A nanobody against a DUF3788 domain-containing protein from Proteiniclasticum

The surface covered by this nanobody lay near the amino terminus of its target, a DUF3788 domain-containing protein from Proteiniclasticum. It consisted mainly of a loop rich in leucine and proline and an adjoining helix bearing glutamates. All structures and outcomes described here were computed, and none was measured in an experiment.

Target sequence: MNVDSKKLQLLRTPLPEPTEEVLKEALGNTYGIYCQFLEGLNLEDIRLNWKFYKDGQAWLGKGIYGWTGPRGGRKETTVCWLSIWDGFFKVTVYVPDREKENMMNLPMKENLRKEIAETRKLGEKLRFFPVVFEVYTKETLEDLSKVLSFRKAVR

Starting nanobody: ELQLVESGGGLVQAGGSLTVSCAASGFTYDTRWMHWSRQAPGKERELVATILKRGTKQYADTVKGRFTISRDNAKNTLYLQMNSLKPEDTAMYYCARLSYRHRGKDYWGQGTQVTVSG

Predicted complex (target, then binder):
């Protein structure tokens, strides 16, 4: 069986950590697009925090948006999750079910709209659905940016 | 087919130094991420050092400052220089090539025993 027919998640051991040099080697040709994605996160004030998660045995990047609440306290929310795969990176945005209709009104490409319309809930009690981007080319960044900006605004 | 063979283990007094080696065969002209792991009796295998293709090195906190990973690509040989050895460093030491690519297969050696007395 040709292993190339299966997508392989990388960085599934505590070493190496996802430093710049490690990500360059893991992503190869996609690294430049990853850098553009990071610039987009910075412009949106989304901080990326890498951690090794033992239960899933992988390094994941948590995209965090923070703000000062009306009473002066700091608040934050997780807007995305990032994982490294052979030749691409994956960005997952968990969106509350109540926001699905609002998200369908975004000016997005038709194939993404259809994918979101067909997405099922994670579970009745969780009340979230995933929007998943497998980023191989920079064309994906446009819709991803729109979804991230939307998610950042969800209270 | 890639094969990895460790050597250089032995008995060393606490505070001493030892270098273990890992010879690779079946490895064509290709530099990859290479690792050293260890497994002490009754414990899980632990990654202790990694060297990236361009020579960047990372270490587990338990060995940082005491151990040095290095590689001679022309000889297909990986090294782990261990200084200031402690009894808790006693373990079977393995070199590995762990895949970070879709097509990759993990390769492990058979190990070399390092015993630190005192």
């Amino acid at each position: 069986m040709n292993v190339d027919s299966k997508k392989l998640q990388l960085l599934r051991t505590p070493l190496p950590e996802p430093t710049e040099e490690v990500l360059k080697e893991a992503l190869g040709n996609t690294y430049g697009i990853y850098c553009q994605f990071l610039e987009g996160l910075n412009l949106e004030d989304i901080r990326l925090n890498w951690k090794f998660y033992k239960d899933g045995q992988a390094w994941l990047g948590k995209g965090i948006y923070g703000w000062t609440g009306p009473r002066g306290g700091r608040k934050e929310t997780t807007v995305c999750w990032l994982s490294i795969w052979d030749g691409f990176f994956k960005v997952t945005v968990y969106v509350p079910d109540r926001e699905k209709e609002n998200m369908m009104n975004l000016p997005m490409k038709e194939n993404l709209r259809k994918e979101i319309a067909e997405t099922r809930k994670l579970g009745e009690k969780l009340r979230f659905f995933p929007v998943v981007f497998e980023v191989y080319t920079k064309e994906t960044l446009e819709d991803l940016s729109k979804v991230l900006s939307f998610r950042k605004a969800v209270r | 087919e890639l094969q990895l063979v460790e050597s250089g283990g032995g008995l060393v007094q606490a505070g001493g130094s030892l270098t273990v080696s890992c010879a690779a065969s079946g490895f064509t002209y290709d530099t990859r991420w290479m690792h050293w792991s260890r497994q002490a009796p009754g414990k899980e295998r632990e990654l202790v050092a990694t060297i990236l293709k361009r020579g960047t090195k990372q270490y587990a906190d338990t060995v940082k400052g005491r151990f040095t990973i290095s590689r001679d690509n022309a000889k297909n040989t990986l090294y782990l220089q261990m200084n200031s050895l402690k009894p808790e460093d006693t373990a079977m030491y393995y070199c590995a090539r762990l895949s970070y690519r879709h097509r990759g297969k993990d390769y492990w050696g058979q190990g070399t025993q390092v015993t630190v007395s005192g």

Residues are numbered sequentially along each chain, without an antibody scheme. At the start, binder Trp33 in CDR1 lay across the target's loop and helix, with CDR2 alongside. Binder Leu47, in the framework, met target Thr13, while in CDR3 Tyr100 rested on target Leu10 and Arg101 formed a salt bridge with target Asp86. Each variant was made from the running best, initially this design, and compared with it.

L52Y+Q58F altered two CDR2 residues. Leu52 had rested against target Pro16 and Val22, and Gln58 against target Pro16 and Glu17, with a hydrogen bond to the Glu17 backbone. Predicted affinity was far lower, and the binder could not be placed reliably. The rings may have crowded the site, and phenylalanine cannot make glutamine's hydrogen bond.

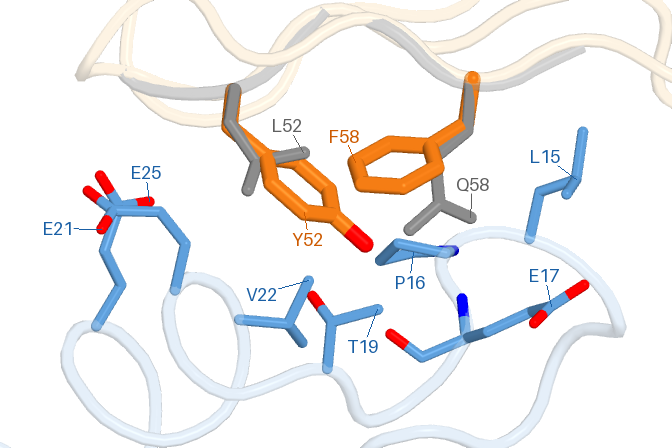
L52Y+Q58F overlaid on the earlier pose near target Pro16, Glu17 and Val22, with old side chains gray, new ones orange and target residues blue. Here and below, any dashes link polar atoms that lie close in one sampled model; the discussion ignores those that don't recur across predictions.

Q58D+H102E+D106Y changed the same glutamine and two CDR3 residues: His102, which grazed target Ser5 and Leu8, and Asp106, which had no lasting contact. The variant had lower predicted affinity and no dependable binding geometry. New carboxylates near an acidic surface were a possible cause, though the three effects could not be separated.

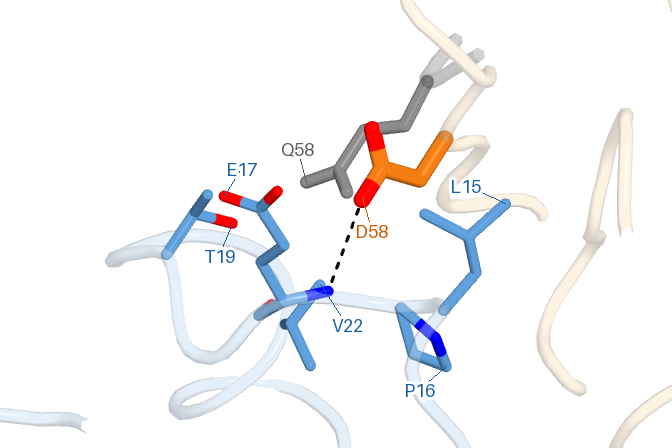
Q58D beside target Leu15, Pro16 and Glu17.

In T50M+R54N, the replaced CDR2 residues were Thr50, lying against target Leu15 and Pro16, and Arg54, just reaching target Glu25. Predicted affinity was essentially unchanged, and the pair was not kept. Met50 met the same partners as threonine, and a backbone hydrogen bond from Asn54 to target Glu25 brought no evident net benefit.

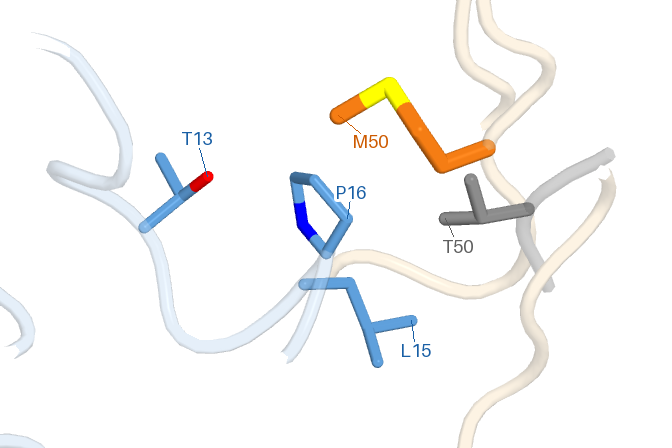
T50M beside target Thr13, Leu15 and Pro16.

H102G removed the CDR3 side chain that grazed target Ser5 and Leu8. Predicted affinity was far higher, and this became the running best. Gly102 only brushed Leu8, but binder Thr56 now settled against target Glu21. Less bulk or a freer backbone probably let the binder seat itself better.

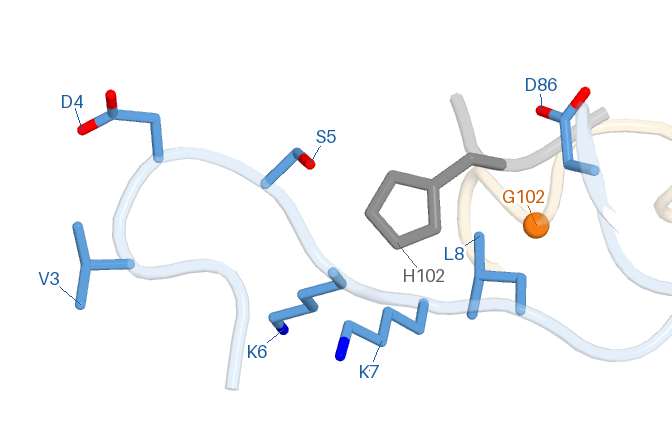
H102G near target Ser5, Leu8 and Asp86.

R101K exchanged one positive residue for another. In the running best, binder Arg101 no longer paired with target Asp86 and only skimmed target Leu8. Predicted affinity stayed about level, so arginine remained. Lysine made the same faint contact, suggesting that little depended on arginine's particular shape.

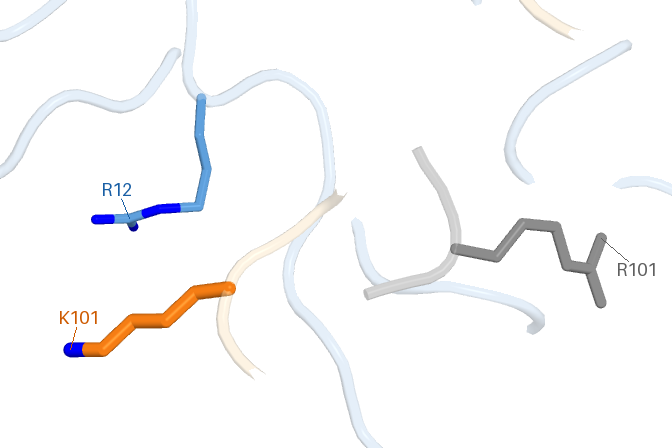
R101K near target Arg12, with the old binder overlaid on the new pose.

G102Y put an aromatic ring where binder Gly102 had brushed target Leu8. The result was a far lower predicted affinity, with no well-defined complex. Tyrosine presumably took away the room or flexibility that glycine had provided.

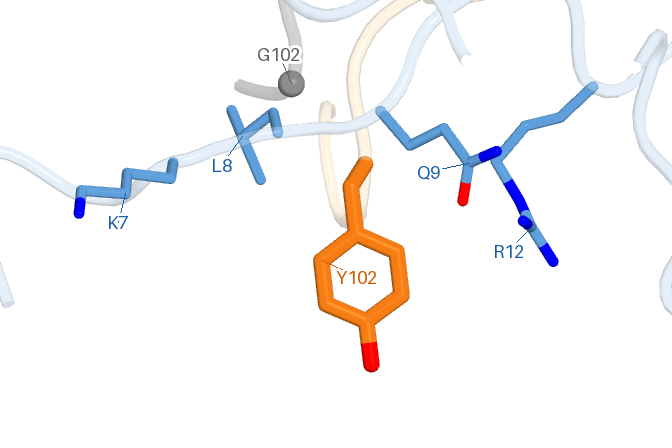
G102Y overlaid on the earlier pose near target Leu8, Gln9 and Arg12.

K53N+Q58V replaced binder Lys53, whose backbone hydrogen-bonded to target Glu25, and Gln58, the partner of target Pro16 and Glu17. Predicted affinity fell far below that of the running best, and the binder's position became uncertain. Valine's inability to bond to the Glu17 backbone was a plausible cause, although K53N may have contributed.

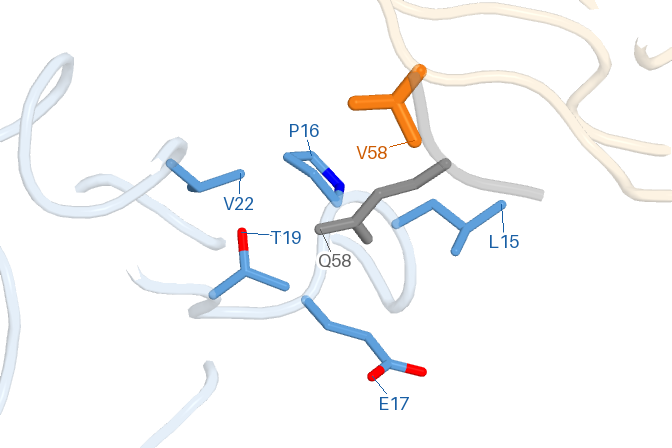
Q58V beside target Pro16, Glu17 and Thr19.

With G102R, a long, positive side chain replaced the glycine next to target Leu8. Predicted affinity was lower, even though Arg102 lay against target Asp4 and formed a salt bridge with it. The ion pair apparently did not repay the loss of glycine.

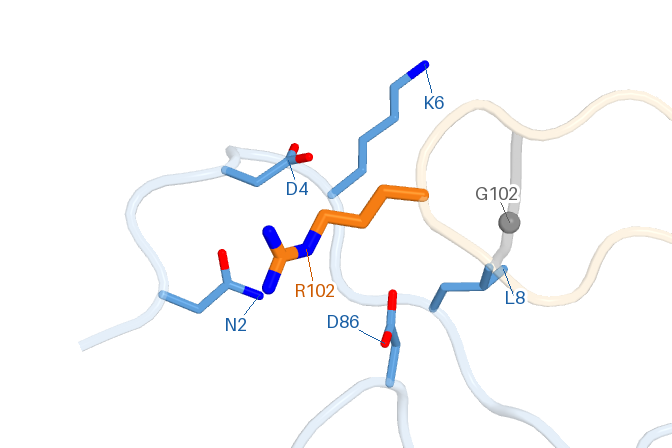
G102R near target Asp4, Leu8 and Asp86.

T56S+R101K+R103G changed binder Thr56, which lay against target Glu21, and two CDR3 arginines that skimmed target Leu8. This combination gave higher predicted affinity and was carried forward. Ser56 and Gly103 touched those respective partners only lightly, while Lys101 made glancing contacts with target Leu8, Leu10, Glu25, Ala26 and Asp86. Binder Leu52 gained contact with Glu21, and binder Arg54 ceased to lean on Glu25. Since R101K alone had been neutral, the smaller residues at 56 or 103 may have helped, but neither was tested singly.

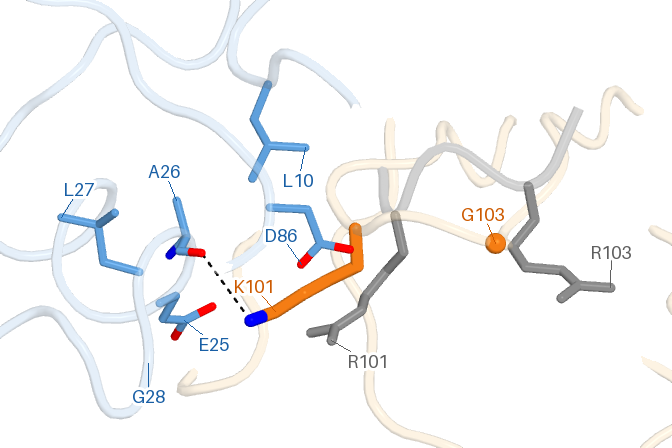
R101K+R103G near target Leu10, Glu25, Ala26 and Asp86.

W33F substituted the CDR1 tryptophan that covered target Leu11, Pro16, Val22, Glu25 and Ala26 and hydrogen-bonded to Glu25. Predicted affinity was much lower. Phe33 reached only Pro16 and Val22, and a new hydrogen bond from binder Arg32 to the Ala26 backbone did not compensate. The site seemed to need the indole's broad face, its hydrogen-bond donor, or both.

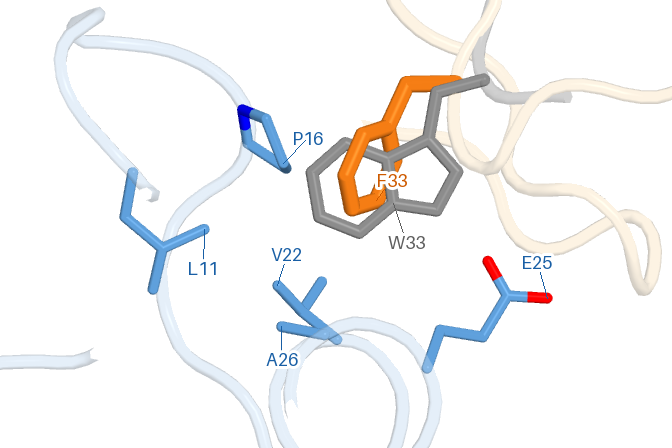
W33F among target Leu11, Pro16, Val22, Glu25 and Ala26.

Y29F+K101D involved Tyr29 in CDR1, which had no persistent contact, and Lys101, with its glancing contacts around target Leu10, Glu25 and Asp86. Predicted affinity was higher, making this the running best. Phe29 still had no steady partner and Asp101 merely grazed Leu10. However, binder Tyr100 now lay against target Arg12 and Thr13 and formed a backbone-to-backbone hydrogen bond with target Leu11. The gain probably came through this resettling of CDR3, which could not be assigned to either substitution alone.

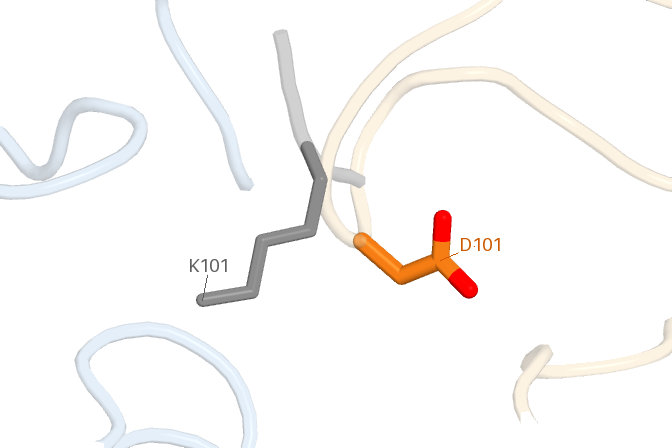
K101D with the old binder overlaid on the new pose and no target residue close enough to show.

T50I+Q58V+L98H altered binder Thr50 and Gln58, both against target Pro16, and Leu98 in CDR3, which just reached target Thr13. A far lower predicted affinity followed, and no trustworthy arrangement emerged. Loss of the glutamine's bond to the target Glu17 backbone was again a candidate explanation, among others.

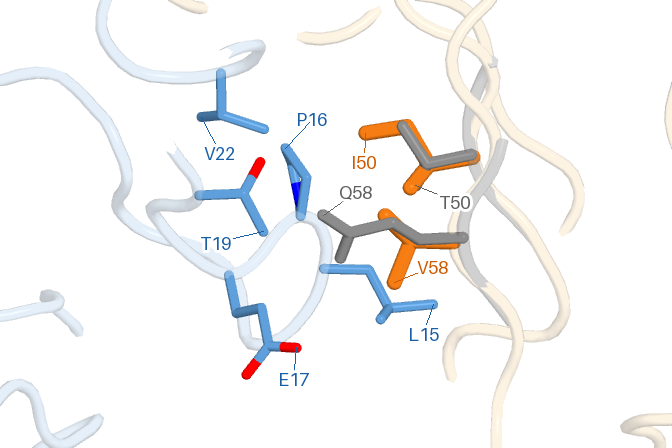
T50I+Q58V overlaid on the earlier pose near target Leu15, Pro16 and Glu17.

W33A+K53N changed the tryptophan spanning the target's loop and helix, along with Lys53, which lay against target Glu25 and bonded to it through the backbone. Predicted affinity was far lower, leaving the mode of binding unresolved. Given the result with phenylalanine, removing the indole could have been enough to explain this.

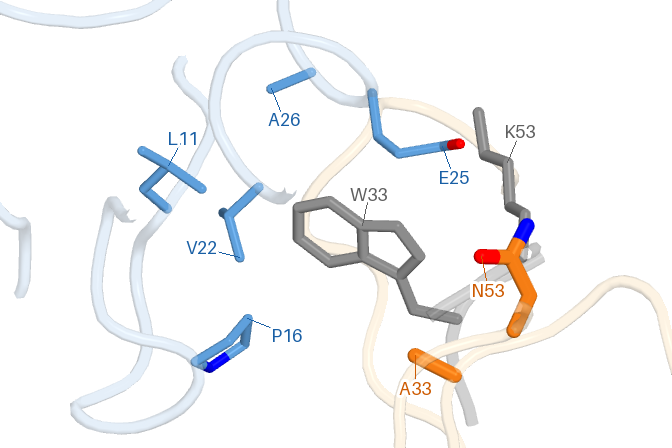
W33A+K53N near target Leu11, Pro16, Val22 and Glu25.

S56N lengthened the CDR2 serine, which by then hydrogen-bonded to target Glu21. There was no appreciable change in predicted affinity, and serine was retained. Asn56 rested against Glu21 without that bond, suggesting a position tolerant of different small polar residues.

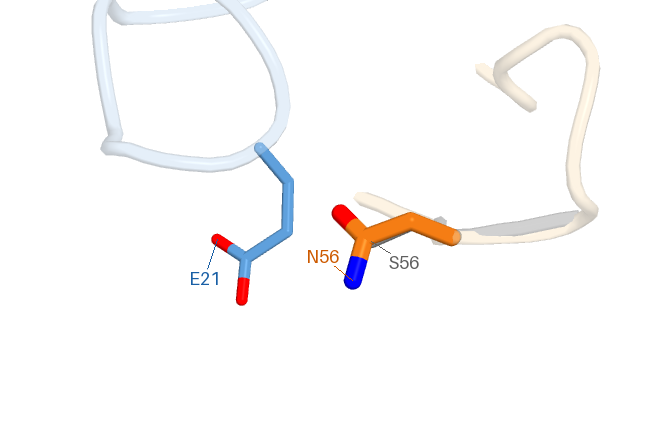
S56N beside target Glu21.

W33K+G102W replaced binder Trp33, on its patch around target Pro16 and Glu25, and Gly102, in faint contact with target Leu8, Leu10 and Asp86. Predicted affinity came out far lower, with no reliable placement. Both substitutions were likely harmful, since lysine lacks a flat aromatic face and other large residues had fared poorly at 102.

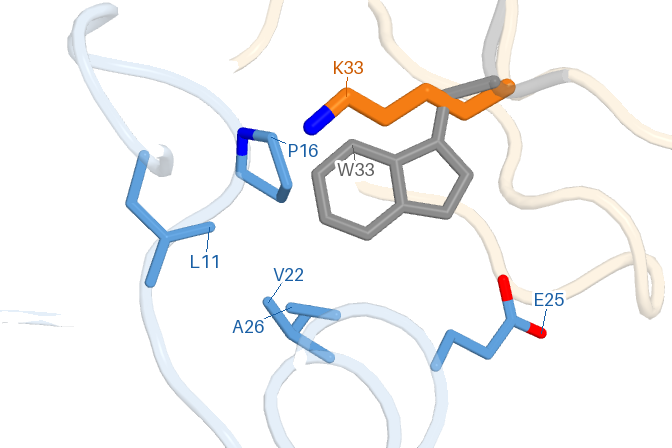
W33K overlaid on the earlier pose among target Leu11, Pro16, Val22 and Glu25.

The best design overall differed from the start by Y29F+T56S+R101D+H102G+R103G. Its predicted affinity was far higher than that of the starting nanobody, and its interface was modelled with confidence.

Final nanobody: ELQLVESGGGLVQAGGSLTVSCAASGFTFDTRWMHWSRQAPGKERELVATILKRGSKQYADTVKGRFTISRDNAKNTLYLQMNSLKPEDTAMYYCARLSYDGGGKDYWGQGTQVTVSG

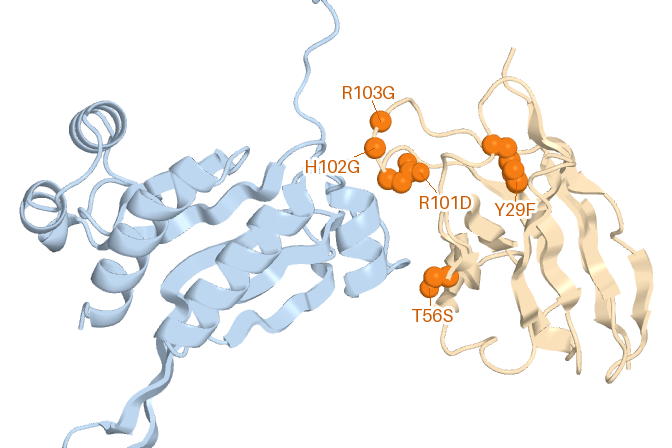
The final complex, with the target pale blue, the binder pale orange and side chains that differ from the start as orange spheres.

Against this target, the predictions favored tryptophan at binder position 33, covering the nonpolar patch of target Leu11, Pro16, Val22 and Ala26 while bonding to Glu25. They also favored keeping binder Leu52 against Pro16 and the helix, and Gln58 bonded to the target Glu17 backbone. Every variant lacking that glutamine had lower predicted affinity, although each carried other substitutions. The backbones of binder residues 53 and 54 held target Glu25, a small polar residue at 56 met target Glu21, and binder Leu47 and Tyr100 lined the target's loop.

In CDR3, the predictions favored glycine at 102 and, less separably, Asp101 and Gly103 in place of arginines. The changes to avoid were a smaller side chain at 33, probably any loss of the hydrogen bond at 58, and a large residue at 102, even one offering a salt bridge.